# Substitutions in a minibinder against a LysR substrate binding domain-containing protein

The target is a LysR substrate binding domain-containing protein from Methylobacterium sp. UNC378MF.

Target sequence: MSAWILVVRLRSRLLARLRRVVVASPGYLAQNGRPAAPADLKDHSCVVRTSGPEEDLWPLTEAGGVIRVPVAGRFRCNDAAAANAAVLQGAGIGLAPLWQVRAELDQGLLELLLPAHEPPPIPVHALWPGHAPTPARTRAFVDLLRSRLAGERI

Starting binder: MKERKRVRAKSKDGKREVDLVIEMEKDEKTGKPKYKGDLRVYDKDGNEIKDDIADLYKFLIRLALKLAAELGMYDIELAQEIAKIFINLVLNQ

Modelled complex:
């Protein structure tokens, strides 16, 4: 009963679609060159974020859809801050959520790579129990948050 | 005057546990509320998870609390309700 209620009765509201970007430090690129296409990533050290199976297969886009690009490198971790620090220090190319690295991109501490090949954006939803009335104030706040997120560079 | 609320929850599959602390006090410079949120996510063994999903929820909660402060919301119970929306995302992933 309770599991059915939680699964069947949840309401959702799309909050945002989050981008991921391919980045590296200028120092890394000076030493190793820039990839011109997703297939070139095989020739680079890549920082792998280990959060489940297939972290080594980056879902990049090309004409005709999503391709899964094999990547490899010495630096592998599941800590977001550590992965981004490794990319900043020149350990390799990273695939990072834009909202984590946008300041470094703006400052020139990281450079955007393969901009035509970003992964599909990740949808993020707010979830409520659907069988209970949602307070109007809570709904209004979620709508304002969605509007604020639409103005964020994410 | 500082108010504090804590929310703890576990996912149904047992893979994640969430611990959120929200604090509110008056900002003496602006007269508006100031919120501080500390979200932590743990695996089944008690190790903190700091992956991109955990980091996303920390980001969303901080943004929501910032918005609450800008709107002058002196209601830590509502801020706690709003934060639970994002905890549900963690627990249902």
């Amino acid at each position: 009963m309770s599991a059915w209620i939680l699964v069947v009765r949840l309401r959702s509201r799309l909050l945002a679609r989050l981008r991921r970007v391919v980045v590296a430090s200028p120092g890394y690129l000076a030493q190793n060159g820039r990839p011109a296409a997703p297939a070139d990533l095989k020739d680079h050290s890549c920082v792998v974020r280990t959060s489940g199976p297939e972290e080594d297969l980056w879902p990049l886009t090309e004409a005709g859809g999503v391709i899964r690009v094999p990547v490899a490198g010495r630096f592998r971790c599941n800590d977001a801050a550590a992965a981004n620090a490794a990319v900043l220090q020149g350990a390799g190319i990273g695939l990072a959520p834009l909202w984590q690295v946008r300041a470094e991109l703006d400052q020139g501490l990281l450079e955007l790579l393969l901009p035509a090949h970003e992964p599909p954006p990740i949808p993020v939803h707010a979830l409520w129990p659907g069988h209970a009335p949602t307070p109007a104030r809570t709904r209004a706040f979620v709508d304002l948050l969605r509007s604020r997120l639409a103005g964020e560079r994410i | 005057m500082k108010e504090r609320k804590r929310v703890r929850a576990k996912s149904k599959d047992g893979k994640r546990e969430v611990d959120l602390v929200i604090e509110m006090e008056k900002d003496e410079k602006t007269g508006k509320p100031k919120y501080k949120g500390d979200l932590r996510v743990y695996d089944k063994d008690g190790n903190e998870i700091k992956d991109d999903i955990a980091d996303l929820y920390k980001f969303l909660i901080r943004l929501a609390l910032k918005l609450a402060a800008e709107l002058g919301m002196y209601d830590i119970e509502l801020a706690q309700e709003i934060a639970k929306i994002f905890i549900n995302l963690v627990l249902n992933q």

All structures and binding effects here are computed estimates that await experimental confirmation.

## V90M

The predicted verdict on V90M is unchanged binding. Neither side chain at this position in the binder's second helix makes steady contact with the target. The starting design remains the template, the best design so far.

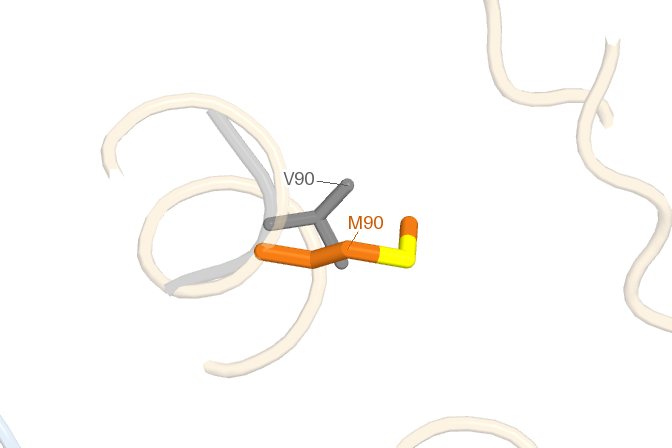
V90M, with no target residue close enough to draw; close-ups show old side chains gray, new ones orange and target residues blue. These views use one predicted model apiece and draw its polar contacts as dashes; the text goes by what most predictions agree on, which may be fewer bonds.

## E81D

With E81D, binding would probably be unaffected. Glu81, in helix 2, hydrogen-bonds to target Thr138, which the shorter aspartate only grazes. The bond appears dispensable here, and the template stays.

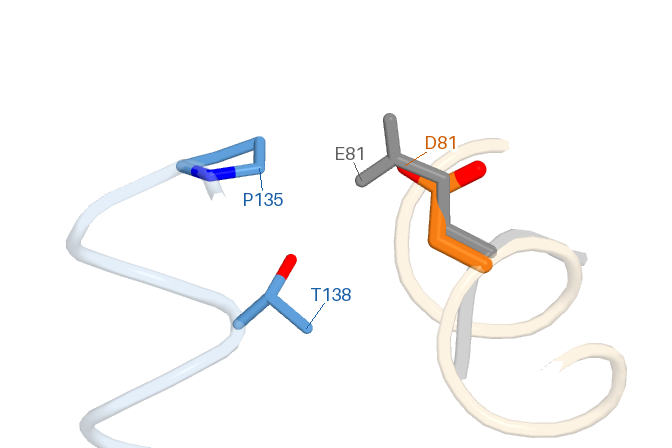
E81D with target Pro135 and Thr138.

## L63K

Once L63K is in the sequence, predicted affinity is higher. Leu63, in helix 1, packs against target Leu145, Arg148 and Leu149. Lysine keeps the Leu149 contact and adds a salt bridge to target Glu152, which plausibly outweighs the approach to positively charged target Arg102 and several lost contacts. This variant becomes the template.

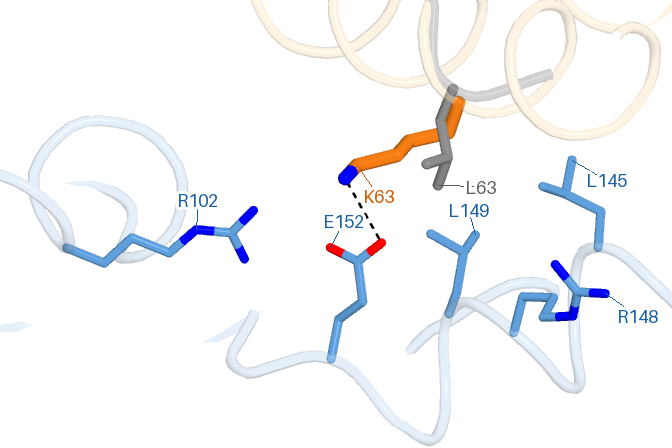
L63K with target Arg102, Leu145, Arg148, Leu149 and Glu152.

## K12M, F59N, L60M and K63L

Together, these substitutions diminish predicted affinity relative to the template. Restoring Leu63 removes the bridge to target Glu152, while the small, polar Asn59 keeps target Trp99 but loses Ile154. Either loss could matter. Met60 gains packing on target Leu149, and loop position 12 stays off the interface.

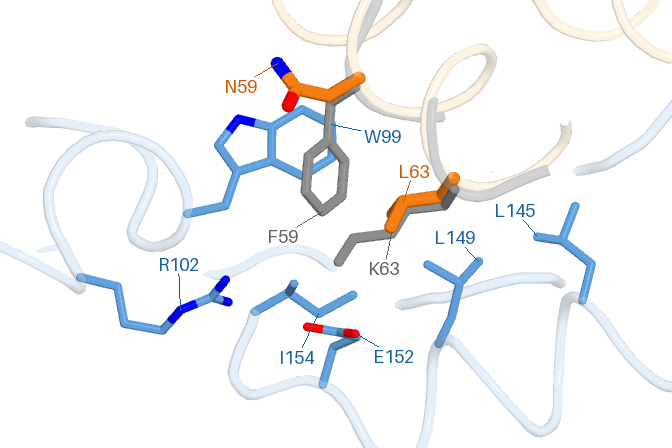
K63L and F59N with target Trp99, Leu149, Glu152 and Ile154.

## D51Y, D55N, A64E and I85L

Modeling suggests that this variant loses much of its affinity. It has no reliable pose, so its contacts are unknown. In the template, Asp51 touches target Ser51, Asp55 hydrogen-bonds to target Gln100, and Ile85 lies on target Ala126, Leu127 and Trp128. Replacing Ala64 with a charge beside target Phe141 is one plausible cause.

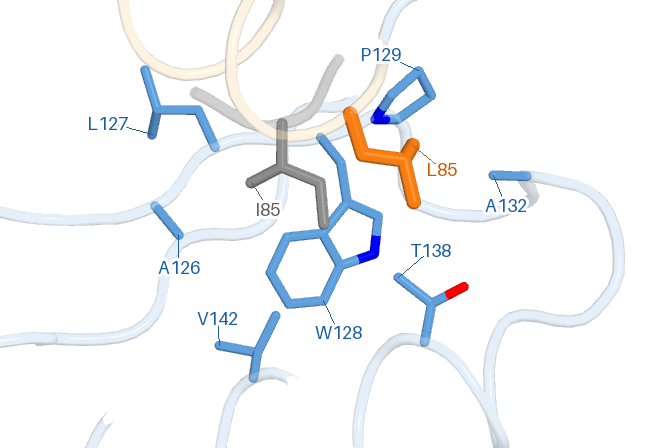
I85L, laid onto the template's pose, near target Ala126, Leu127 and Trp128.

## D51E, L56I, L71F and L78N

This combination is predicted to be strongly unfavorable. Ile56 loses leucine's contact with target Trp99, and Asn78 scarcely reaches target Arg137, whereas Glu51 and Phe71 keep their predecessors' partners. The binder's loop also loses hydrogen bonds to target Ala80 and Gln100, suggesting that the damage is distributed.

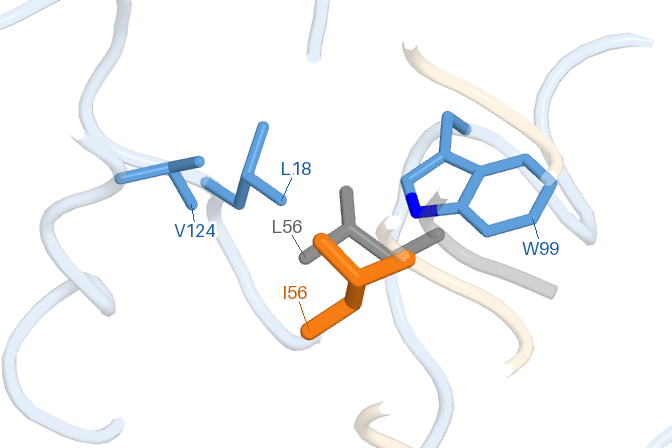
L56I with target Leu18, Trp99 and Val124.

## K50D, D55E, E70D and F86Q

The computed verdict on these substitutions is unchanged binding, although the pose shifts. Asp50 approaches the like charge of target Asp79 but keeps the backbone hydrogen bond to Ala80, and Asp70 still pairs with target Arg148. Glu55 trades target Gln100 for Trp99, and Gln86 trades target Leu15 and Leu145 for Leu127. New polar contacts with target Arg137 and Thr138 may offset the losses. The template is kept.

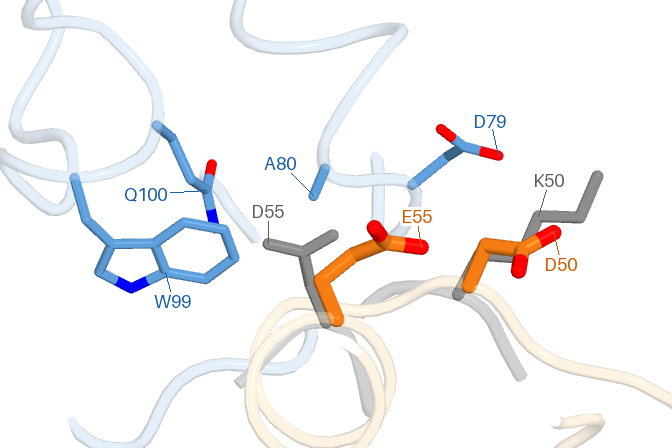
K50D and D55E with target Asp79, Ala80, Trp99 and Gln100.

## P33V

P33V would probably leave binding as it is. Neither residue, in the binder's third strand, steadily touches the target, and the substitution is not carried forward.

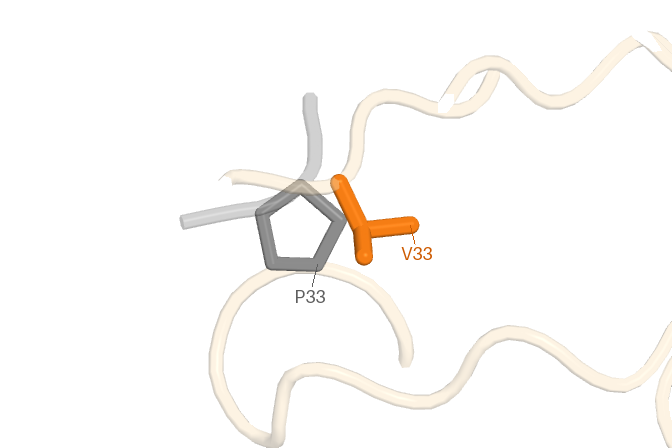
P33V, with no target residue close enough to draw.

## E3K, D55P, E81D and L89M

With these substitutions in place, predicted affinity is higher. Pro55, early in helix 1, exchanges the hydrogen bond to target Gln100 for packing on Ala80 and Trp99. The flexible Met89 keeps target His125 and Leu127 and adds Leu15 and Ala126. Asp81 now hydrogen-bonds to target Thr138, although E81D alone was neutral, and position 3 makes no steady contact. Broader nonpolar packing may explain the gain, and all four enter the template.

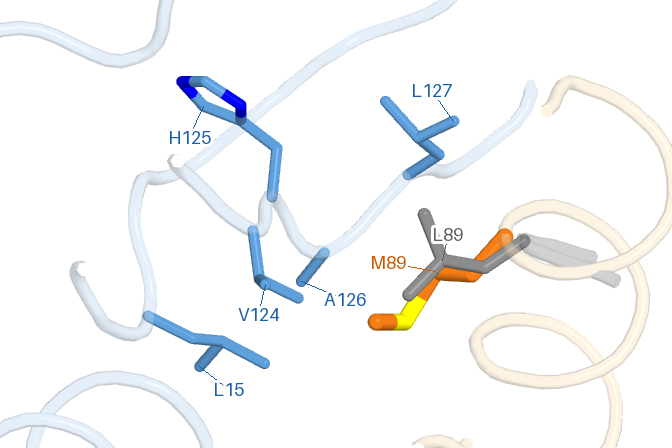
L89M with target Leu15, His125, Ala126 and Leu127.

## K50Y, K63I, I85F and M89Q

Predicted affinity falls below the template's with this set. Ile63 cannot form the salt bridge to target Glu152, the polar Gln89 retains only target Leu127, and Tyr50 loses packing on target Asp79. Phe85 reaches further, to target Thr138 and Val142, but binder Asp81 loses its hold on Thr138, possibly through crowding.

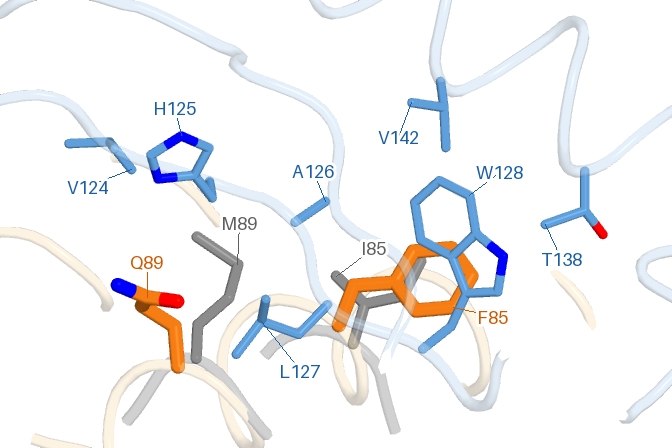
I85F and M89Q with target Ala126, Leu127, Trp128, Thr138 and Val142.

## P55E, A64L, L78A and K84L

Modeling suggests that the binder loses affinity with these substitutions. Glu55 gives up target Ala80, and Ala78 no longer reaches target Phe141. Leu64 keeps alanine's partners, and position 84 remains marginal. Binder Leu56 also loses target Trp99, so thinner packing on both aromatic residues may contribute.

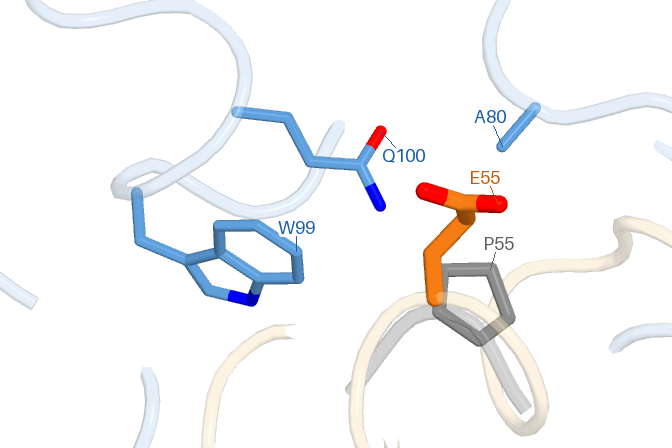
P55E with target Ala80, Trp99 and Gln100.

## P55E, L67P, D81E and N88L

This variant is predicted to be strongly unfavorable. Proline within helix 1 probably distorts it: position 67 loses target Phe141 and Leu145, and the pose shifts. Glu55 again loses target Ala80, and Glu81 loses Thr138. Leu88 gains a backbone hydrogen bond to target His125, but neighboring Met89 sheds most of its packing.

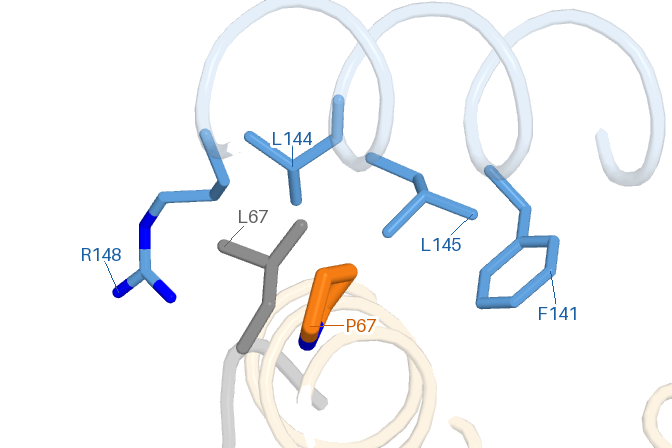
L67P with target Phe141, Leu144, Leu145 and Arg148.

## K50W, L67F, D75E and I82E

The predicted verdict here is greatly reduced binding. No dependable pose emerges. In the template, Leu67 and Ile82 both pack on target Phe141, so added bulk at one and a charge at the other could disrupt that patch. Changes to Lys50, beside target Asp79, and Asp75, paired with target Arg137, may also contribute.

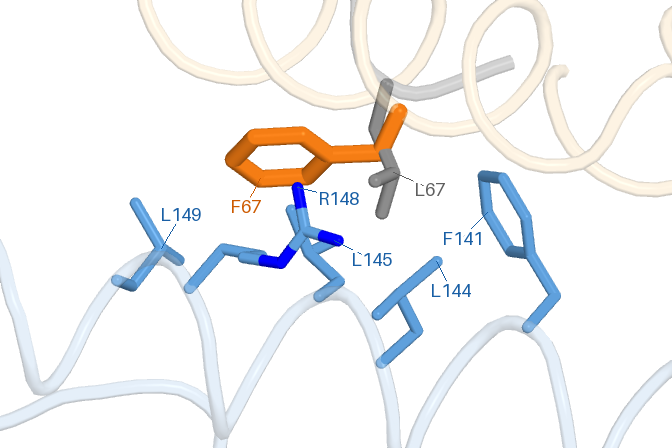
L67F with target Phe141, Leu144, Leu145, Arg148 and Leu149.

## A64L

With A64L alone, binding would probably be compromised. Ala64 fits against target Phe141 and Leu145, whereas leucine keeps only Phe141. In helix 2, binder Leu78 loses target Phe141 and Asp81 loses Thr138. The larger side chain seems to disturb how the helices sit, consistent with the earlier declines in variants that enlarge position 64.

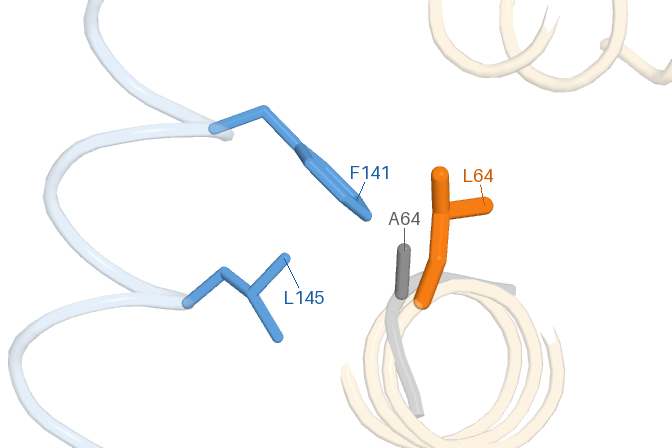
A64L with target Phe141 and Leu145.

## K5V, L20I, D52H and I61L

Once these substitutions are made, predicted affinity is higher. Binder Asp52 touches only target Gly52; histidine adds packing on Ser51 and a hydrogen bond to the backbone of Thr50. This loop contact is the most visible explanation, though positions 5, 20 and 61, which make no steady target contact, could act through the fold. All four join the template.

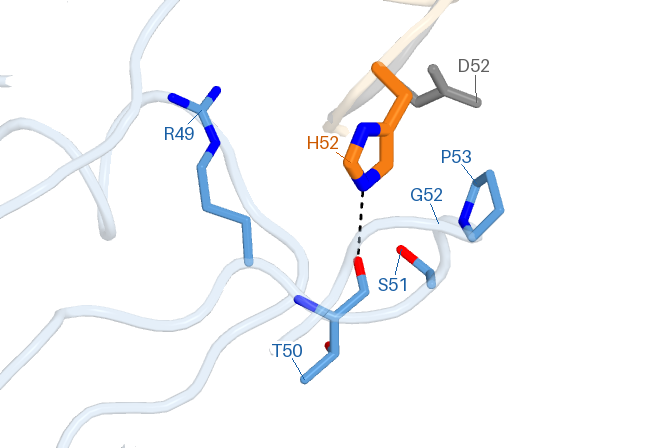
D52H with target Thr50, Ser51 and Gly52.

## L56Y, L67N, L71E and D81N

Predicted affinity is sharply diminished in this variant. Tyr56 and Asn81 keep their predecessors' contacts, but Asn67 and Glu71 both abandon target Phe141, as does binder Met73. Their new hydrogen bond and salt bridge to target Arg148 apparently cannot replace that hydrophobic packing.

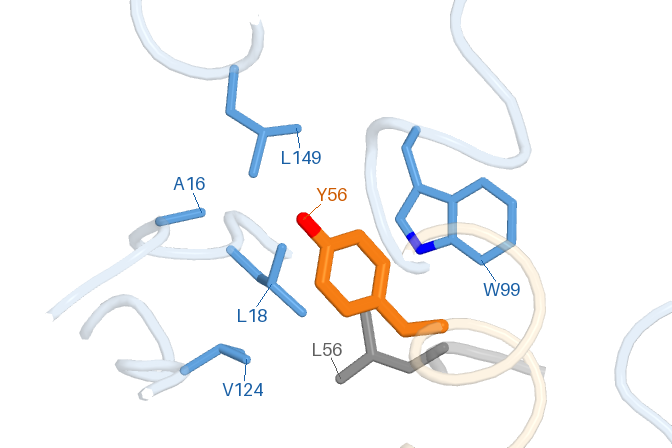
L56Y with target Leu18, Trp99 and Val124.

## What the target favors

The best design carries E3K, K5V, L20I, D52H, D55P, I61L, L63K, E81D and L89M. It has a confidently modeled interface and is predicted to bind far better than the starting design.

Final binder: MKKRVRVRAKSKDGKREVDIVIEMEKDEKTGKPKYKGDLRVYDKDGNEIKDHIAPLYKFLLRKALKLAAELGMYDIELAQDIAKIFINMVLNQ

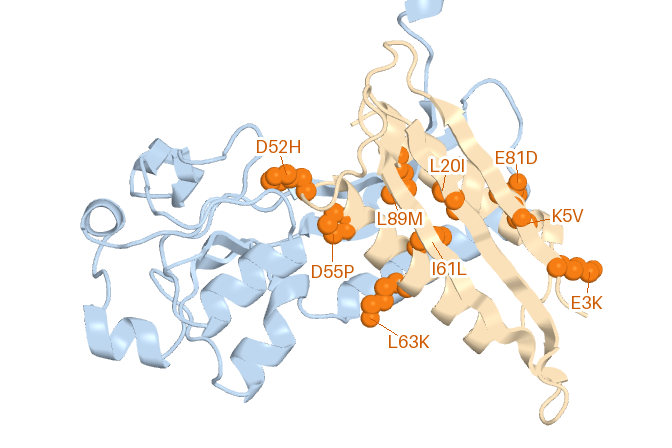
The final complex, with the target pale blue, the binder pale orange and side chains that differ from the start as orange spheres.

The predictions favor a nonpolar surface around target Phe141 and Leu145, supplied by a small Ala64 together with Leu67, Ala68, Leu71, Met73, Leu78 and Ile82. Binder Pro55, Leu56 and Phe59 cover target Trp99, while Ile85 and Met89 lie along the target strand from His125 to Trp128.

Polar residues are favored around these patches: Lys63 against target Glu152, acidic residues at 70 and 75 against target Arg148 and Arg137, Asp81 at target Thr138, and His52 on the target's Thr50 loop. The models argue against bulk at position 64, proline at 67, and polar replacements for the residues covering target Phe141. Only L63K and A64L change predicted affinity as single substitutions, so the other preferences are inferred from combinations and contacts.